Engineer: A lone glycine sits among aromatic residues in one loop of our target, a ricin B lectin domain-containing protein from Lepista nuda.

The target sequence is MSFTGNTLQNASSKLYTDVYGNFFEPGTKIVTYTLNEAPVGTMNQQWRIIPMMTGRNLFVIQSVSTGLYAVVDGTPDINKGIVTGLAPMEWEINTFSGPVSYNIVINVPNTDLFWDVTSSELFTQIILSKKADVPSQMWTPRPTLPSP

The starting 66-residue minibinder is MRYREADDPFMRYFREKLLEALADDPALQEAVDRYWDGSFSVARALLGPDEYKRLFEESYEQWKAQ

Predicted starting complex, target first:
Amino acid sequence: MSFTGNTLQNASSKLYTDVYGNFFEPGTKIVTYTLNEAPVGTMNQQWRIIPMMTGRNLFVIQSVSTGLYAVVDGTPDINKGIVTGLAPMEWEINTFSGPVSYNIVINVPNTDLFWDVTSSELFTQIILSKKADVPSQMWTPRPTLPSP
Amino acid sequence: MRYREADDPFMRYFREKLLEALADDPALQEAVDRYWDGSFSVARALLGPDEYKRLFEESYEQWKAQ
Repeated sequence: MSFTGNTLQNASSKLYTDVYGNFFEPGTKIVTYTLNEAPVGTMNQQWRIIPMMTGRNLFVIQSVSTGLYAVVDGTPDINKGIVTGLAPMEWEINTFSGPVSYNIVINVPNTDLFWDVTSSELFTQIILSKKADVPSQMWTPRPTLPSP
Repeated sequence: MRYREADDPFMRYFREKLLEALADDPALQEAVDRYWDGSFSVARALLGPDEYKRLFEESYEQWKAQ
């Protein structure tokens, strides 16, 4: 596999967005975990962030490993988990530039429901939380490059 | 095998559990070991998705209990 994408590192825990166990069935929880080291990196921690044609900062987020999309488990609401899904969901992504790092926030469009990680424990599922402008709701995207 | 496994102790623990699960088949153990890429793809293919998932969950609970 030669696809590359982006890692997404949580600004609070410093852990990376990860498809739990690299399971391929839809409904697999999307968690944070340490960055797996391999000659080219692990694909279940790599994401394609694909802009939509609308131009409203809308994106779909696709796992490089599974080809599945990051979606809400059920109807979007507080504490709902993020899981893999067969059908893409649009996410609103806005940037926040700091002096040291480039961060994004990810939310359900037209809502105040933001990706959040409430613990630094390995494999903590990403959930939706009310907007709080805190590091646990901020992510640093970094491009992954193909290795020889 | 991997010099970077020291930075991910659960991945090292789970890899050992995968190799133990294949103890009766040295050729399959060698395949997992030789083509280890950190994504578990070879081990998942060899064990099948159900056994792989069961072992992953069991290994994580065991690792946490240490």

Analyst: Every structure and effect on binding here comes from computation, not experiment. The starting design has no reliably predicted position on the target.

Engineer: How does a mutant with R2T and D37I, both in binder loops, fare against the starting design?

Analyst: It is predicted to fare worse. Both mutations remove a charge, but neither design docks convincingly, so no contact explains the decline.

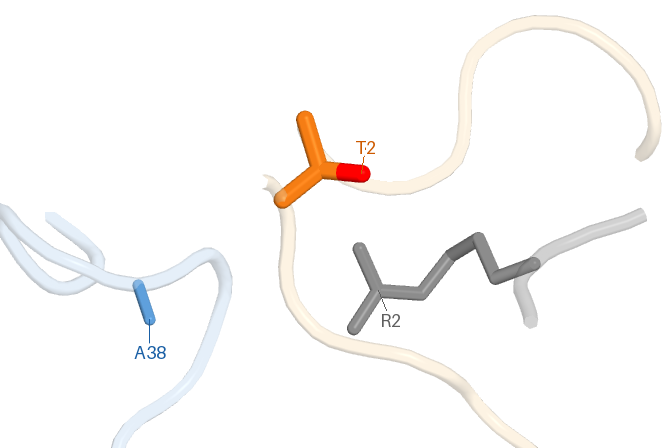
R2T near target Ala38, with the old binder overlaid on the new pose; close-ups show old side chains in gray, new ones in orange and target residues in blue. These views use one predicted model apiece and draw its polar contacts as dashes; a bond that most other predictions lack is treated as absent in the text.

Engineer: Does R44S, in helix 3, bring about stronger binding?

Analyst: No, predicted binding weakens. Serine lacks arginine's reach and charge, though with placement still uncertain I can't name a lost partner.

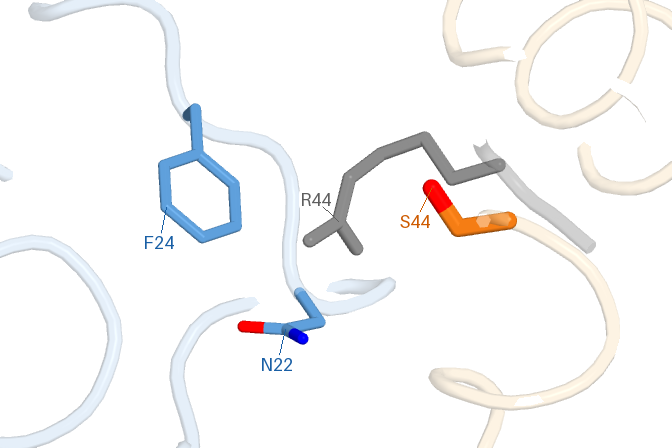
R44S with target Asn22 and Phe24.

Engineer: Up, down or flat: binding after K64W, in helix 4?

Analyst: Down, in the prediction. Trading a flexible charge for a large ring leaves the pose unresolved and the cause unclear. The starting sequence remains the best design so far.

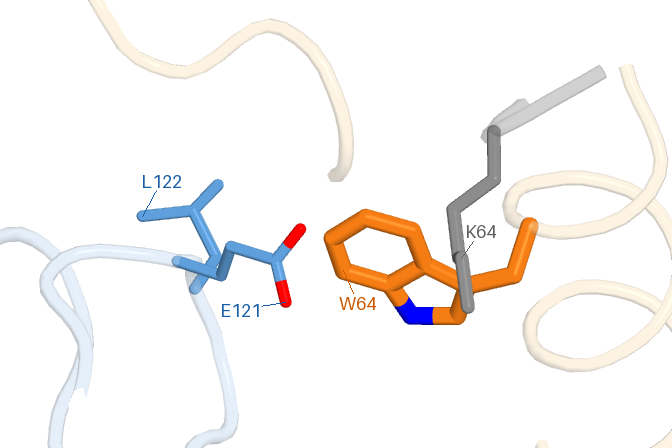
K64W with target Glu121 and Leu122.

Engineer: Would swapping in a mutant with loop mutations A6E and D7R, plus Y60E in helix 4, improve our design?

Analyst: Yes, a large predicted improvement, and all three carry forward. A defined pose emerges, with binder Glu60 hydrogen bonding to target Tyr20 and lying against that ring and Phe123. Glutamate suits such a spot, offering a carboxylate for the hydroxyl and a short nonpolar stem for the rings. Binder Arg7 only grazes target Thr34, and Glu6 has no lasting partner. Since the mutations arrive together, none earns the credit alone.

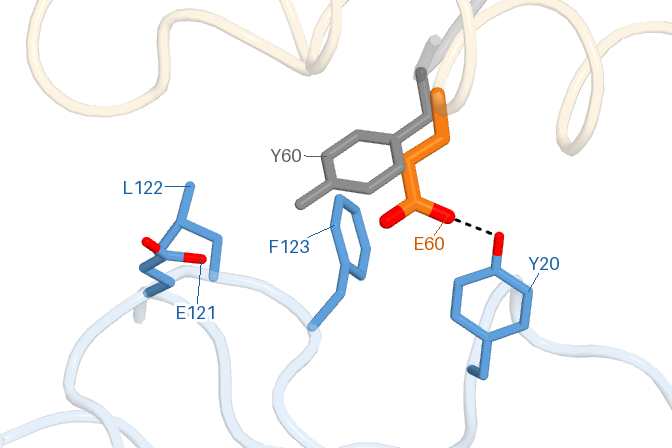
Y60E with target Tyr20, Glu121, Leu122 and Phe123.

Engineer: Is binding diminished by K53R, in helix 4?

Analyst: No, predicted binding is about the same. Both side chains rest against target Phe23, and arginine adds a salt bridge to Glu25. An exposed charge pair may gain little over contact with water. Lys53 stays.

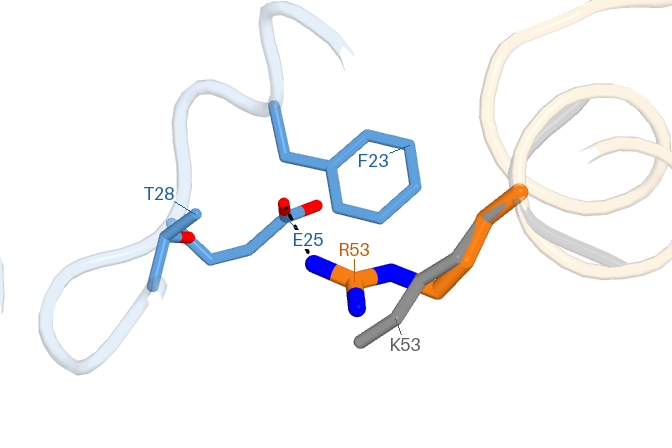
K53R with target Phe23, Glu25 and Thr28.

Engineer: How does F10L, in helix 1, compare with the best design so far?

Analyst: It is predicted to fare far worse. Binder Phe10 lies against target Phe123, and with leucine the whole pose becomes uncertain. Leucine is hydrophobic too, so the ring's size or flat face probably matters.

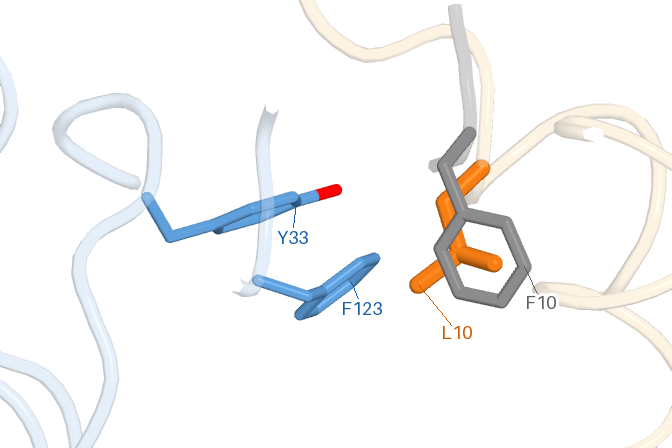
F10L with target Tyr33 and Phe123.

Engineer: Do M11E in helix 1 and F56L in helix 4 together strengthen binding?

Analyst: No, modelled binding weakens sharply, and no dependable pose remains. Binder Met11 only brushes target Tyr33, whereas Phe56 nestles among target Tyr20, Gly21, Phe23 and Phe123. Losing that ring is the natural suspect, but the new charge at 11 could also hurt.

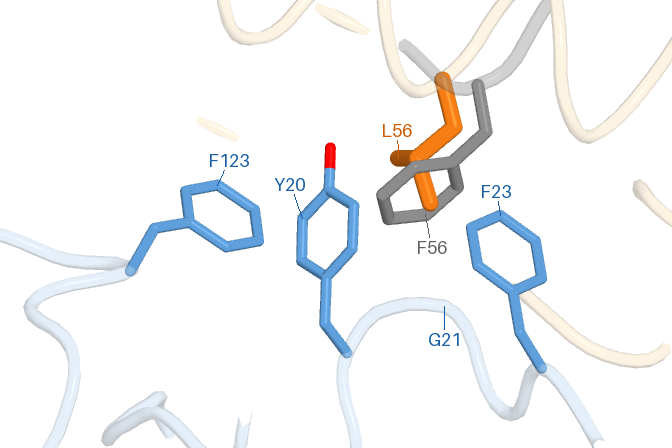
F56L with target Tyr20, Gly21, Phe23 and Phe123.

Engineer: Up, down or flat after F10L combined with Y52N, in helix 4?

Analyst: Far down, as computed, with no clear docking. Binder Tyr52 hydrogen bonds to the backbone of target Gly21 while touching Phe23, and asparagine is probably too short to do both. But F10L, facing target Phe123, is very damaging alone, so the cost of Y52N is unknown.

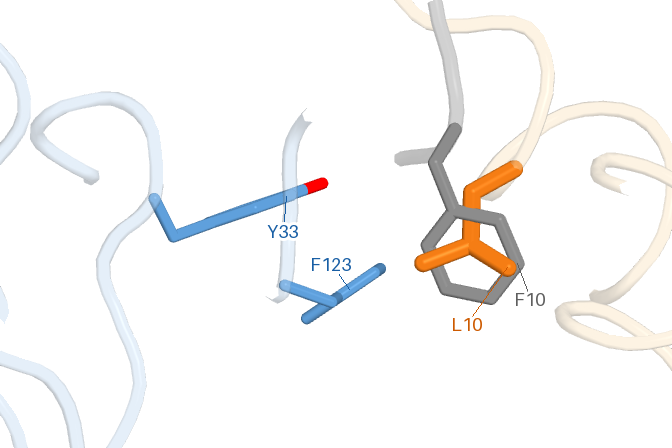
F10L with target Tyr33 and Phe123.

Engineer: Would adopting F40Y, in helix 3, improve our design?

Analyst: Yes, a predicted improvement, making this the best design so far. Binder Phe40 has no persistent target contact, while tyrosine hydrogen bonds to target Tyr33. The added hydroxyl plausibly gives the ring a polar anchor, outweighing the lost contact between binder Ser39 and target Thr42.

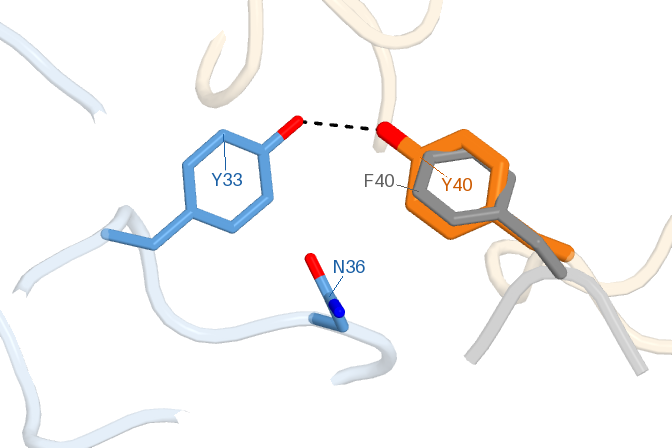
F40Y with target Tyr33 and Asn36.

Engineer: Is binding diminished with Y40F and R44A in helix 3, plus K53G in helix 4?

Analyst: Yes, greatly diminished in the prediction, and the pose is no longer trustworthy. Y40F removes the hydroxyl that bonds to target Tyr33. Binder Arg44 lightly touches target Asn22 and Phe24, while Lys53 contacts Phe23 and, in this background, pairs with Glu25. Alanine and glycine lack that reach, and glycine may loosen the helix. I can't apportion the damage.

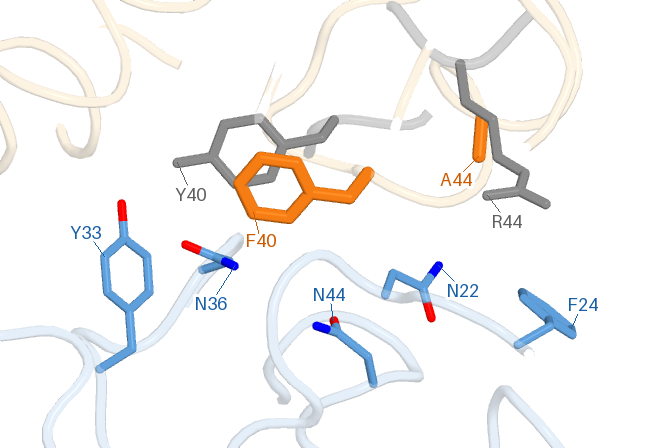
Y40F and R44A with target Asn22, Phe24, Tyr33, Asn36 and Asn44.

Engineer: How does the mutant with R7M in the loop and F10M in helix 1 fare?

Analyst: Far worse by prediction, with no settled placement. Binder Arg7 only skims target Thr34, but Phe10 presses on target Phe123. Methionine, like leucine, offers no ring, which fits an aromatic preference at 10, although R7M may contribute.

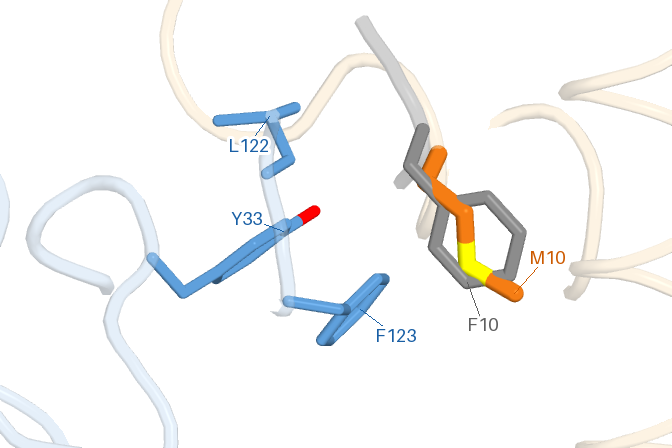
F10M with target Tyr33, Leu122 and Phe123.

Engineer: Does E60K, in helix 4, bring about stronger binding?

Analyst: No, it is expected to weaken binding. Lysine still lies against target Tyr20 and Phe123, but loses glutamate's hydrogen bond to Tyr20 and puts a positive charge near target Lys29. Binder Glu57 picks up a bond to Tyr20, apparently without compensating. This suggests that position 60 prefers an acid.

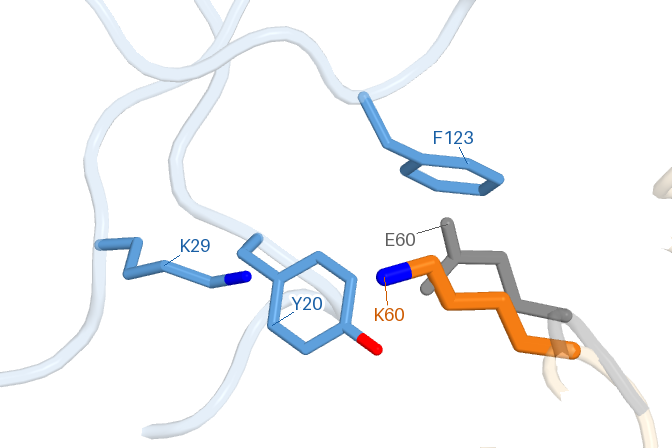
E60K with target Tyr20, Lys29 and Phe123.

Engineer: Up, down or flat after Y3P, in the binder's first loop?

Analyst: Up, in the model, and it is kept. Neither residue holds a contact with the target, but the neighbours gain some. Binder Arg4 now hydrogen bonds to target Asn36, and Arg7 to the backbone of target Leu35 and Asn36. Proline restricts backbone motion and may help present those arginines.

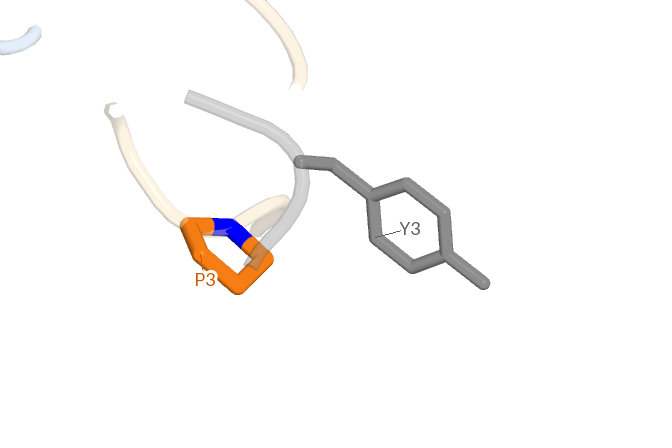
Y3P, with no target residue near enough to draw.

Engineer: Would taking V32A in helix 2 and D37G in the following loop improve things?

Analyst: Yes, a predicted improvement, and both join the best design so far. Neither position engages the target steadily, before or after. Binder Tyr40 gains a hydrogen bond to target Asn36, while Arg7 loses its bond to target Leu35. The smaller residues may let helix 3 settle differently, but the contacts don't show which mutation matters.

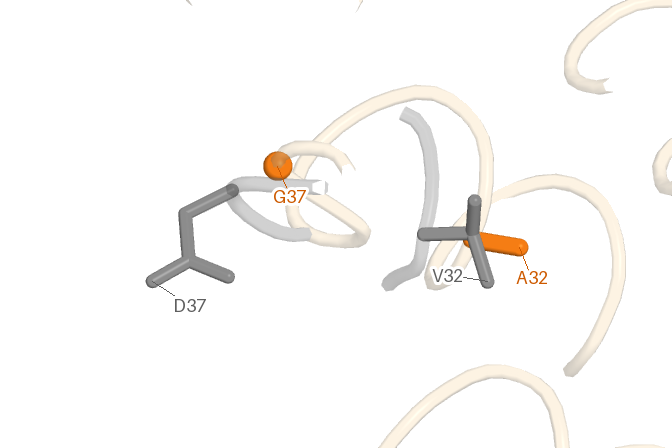
V32A and D37G, with no target residue near enough to draw.

Engineer: Is binding diminished with R44K in helix 3 and Y52I in helix 4?

Analyst: Yes, predicted binding falls steeply, and the docking becomes unreliable. Binder Arg44 now bonds to the backbone of target Asn22 and lies on Phe24, much as Tyr52 does with target Gly21 and Phe23. Lysine keeps the charge but lacks arginine's flat tip, and isoleucine has neither ring nor hydroxyl. Either loss could be responsible.

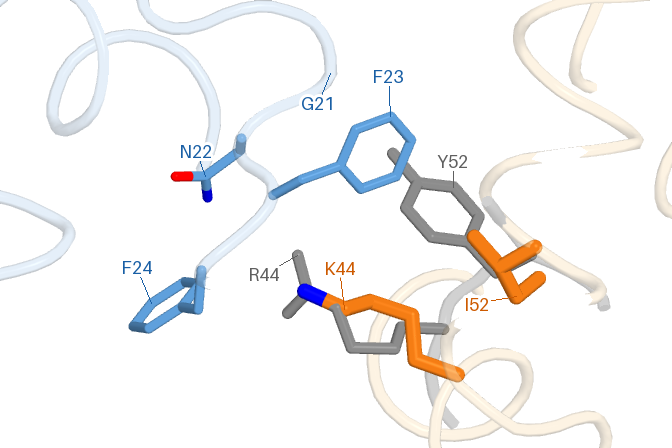
R44K and Y52I with target Gly21, Asn22, Phe23 and Phe24.

Engineer: How does R4Y, in the first loop, fare against the best design so far?

Analyst: It is predicted to fare far worse. Binder Arg4 lies along target Asn36 and hydrogen bonds to it, while tyrosine finds no stable partner. Binder Arg7 also loses the Asn36 backbone, and Tyr40 leaves target Gly21 and Asn22. New bonds from binder Asp8 to target Thr34 and from Tyr40 to target Tyr33 don't make up for it. Arg4 seems to hold its surroundings in place.

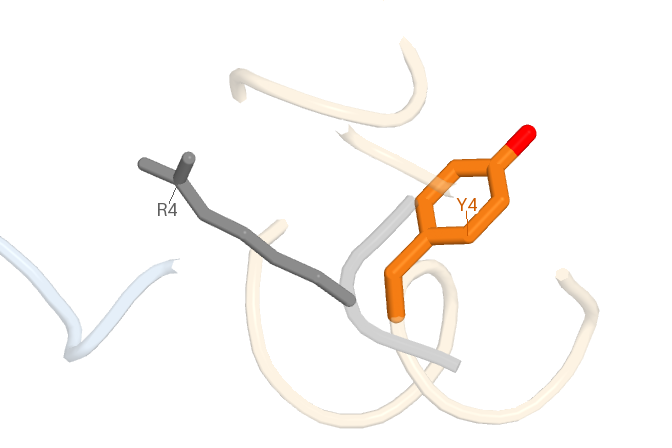
R4Y, with the old binder overlaid on the new pose and no target residue near enough to draw.

Engineer: Do R4E and D8E in that loop, with E60D in helix 4, strengthen binding?

Analyst: No, computed binding is much weaker. Binder Glu4 loses arginine's hold on target Asn36. Asp8 bonds to and rests on target Tyr33, whereas the longer Glu8 merely grazes target Leu122. Asp60 preserves the contacts with target Tyr20 and Phe123, so the loop mutations look the likelier cause, though neither is isolated. Binder Arg7 and Tyr40 lose the same contacts as with R4Y, and a new salt bridge from binder Lys64 to target Glu121 brings no rescue.

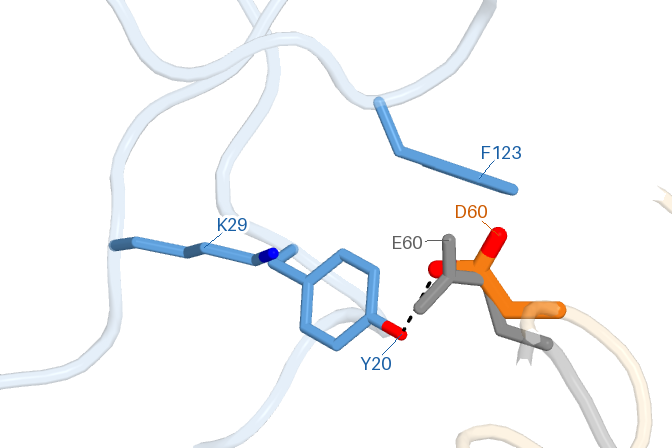
E60D with target Tyr20, Lys29 and Phe123.

Engineer: Up, down or flat after R44W, in helix 3?

Analyst: Far down, in the prediction. Tryptophan keeps neither arginine's bond to the target Asn22 backbone nor its contact with Phe24. Again binder Arg7 loses target Asn36, and Tyr40 leaves target Gly21 and Asn22, while Asp8, Tyr40 and Tyr52 gain other contacts. The position probably needs a long, flexible hydrogen-bond donor more than bulk.

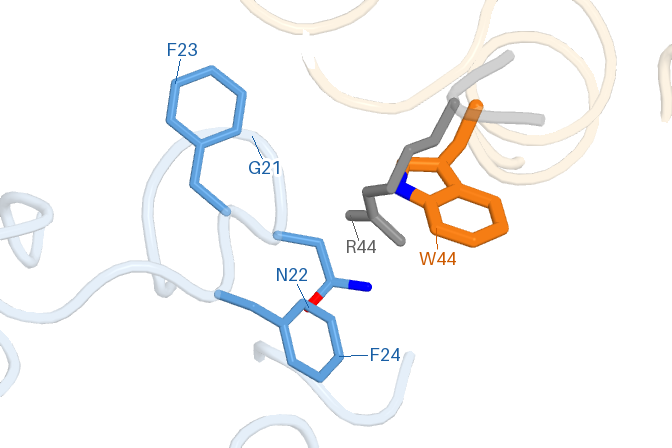
R44W with target Gly21, Asn22, Phe23 and Phe24.

Engineer: Which design comes out best overall?

Analyst: The one carrying Y3P, A6E, D7R, V32A, D37G, F40Y and Y60E. It is predicted to bind far better than the start, with a confidently modelled interface.

Its sequence is MRPREERDPFMRYFREKLLEALADDPALQEAADRYWGGSYSVARALLGPDEYKRLFEESEEQWKAQ

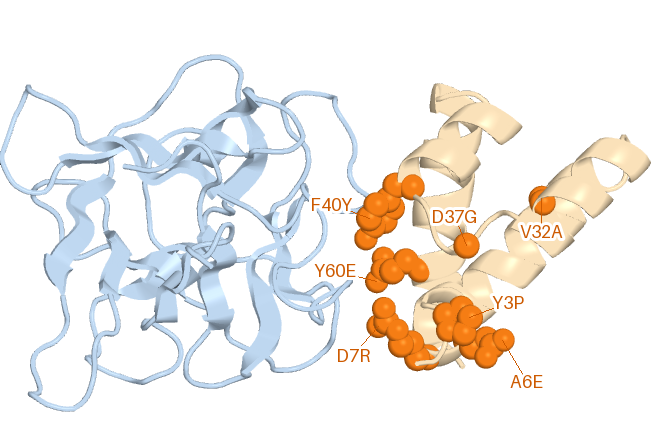
The final complex, with the target in pale blue, the binder in pale orange and side chains that differ from the start as orange spheres.

Engineer: What does this target want from a binder?

Analyst: The predictions favor rings against its aromatic loops. Binder Phe10, Phe56 and Trp63 gather around target Phe123, with Phe56 also covering Tyr20, Gly21 and Phe23. Phe10 has the most direct support, while Trp63 is untested. The stems of binder Lys53 and Glu57 add contact with target Phe23.

They also favor well-placed hydrogen bonds: binder Arg44 and Tyr52 to the backbone of target Asn22 and Gly21, an acid at 60 to target Tyr20, and Asp8 to target Tyr33. Binder Arg4, Arg7 and Tyr40 converge on target Asn36, perhaps helped indirectly by proline at 3 and small residues at 32 and 37.

They argue against aliphatic side chains at binder position 10, a positive charge at 60 near target Lys29, and bulky rings in place of Arg4 or Arg44. An added salt bridge is not, by itself, a reason to expect tighter binding.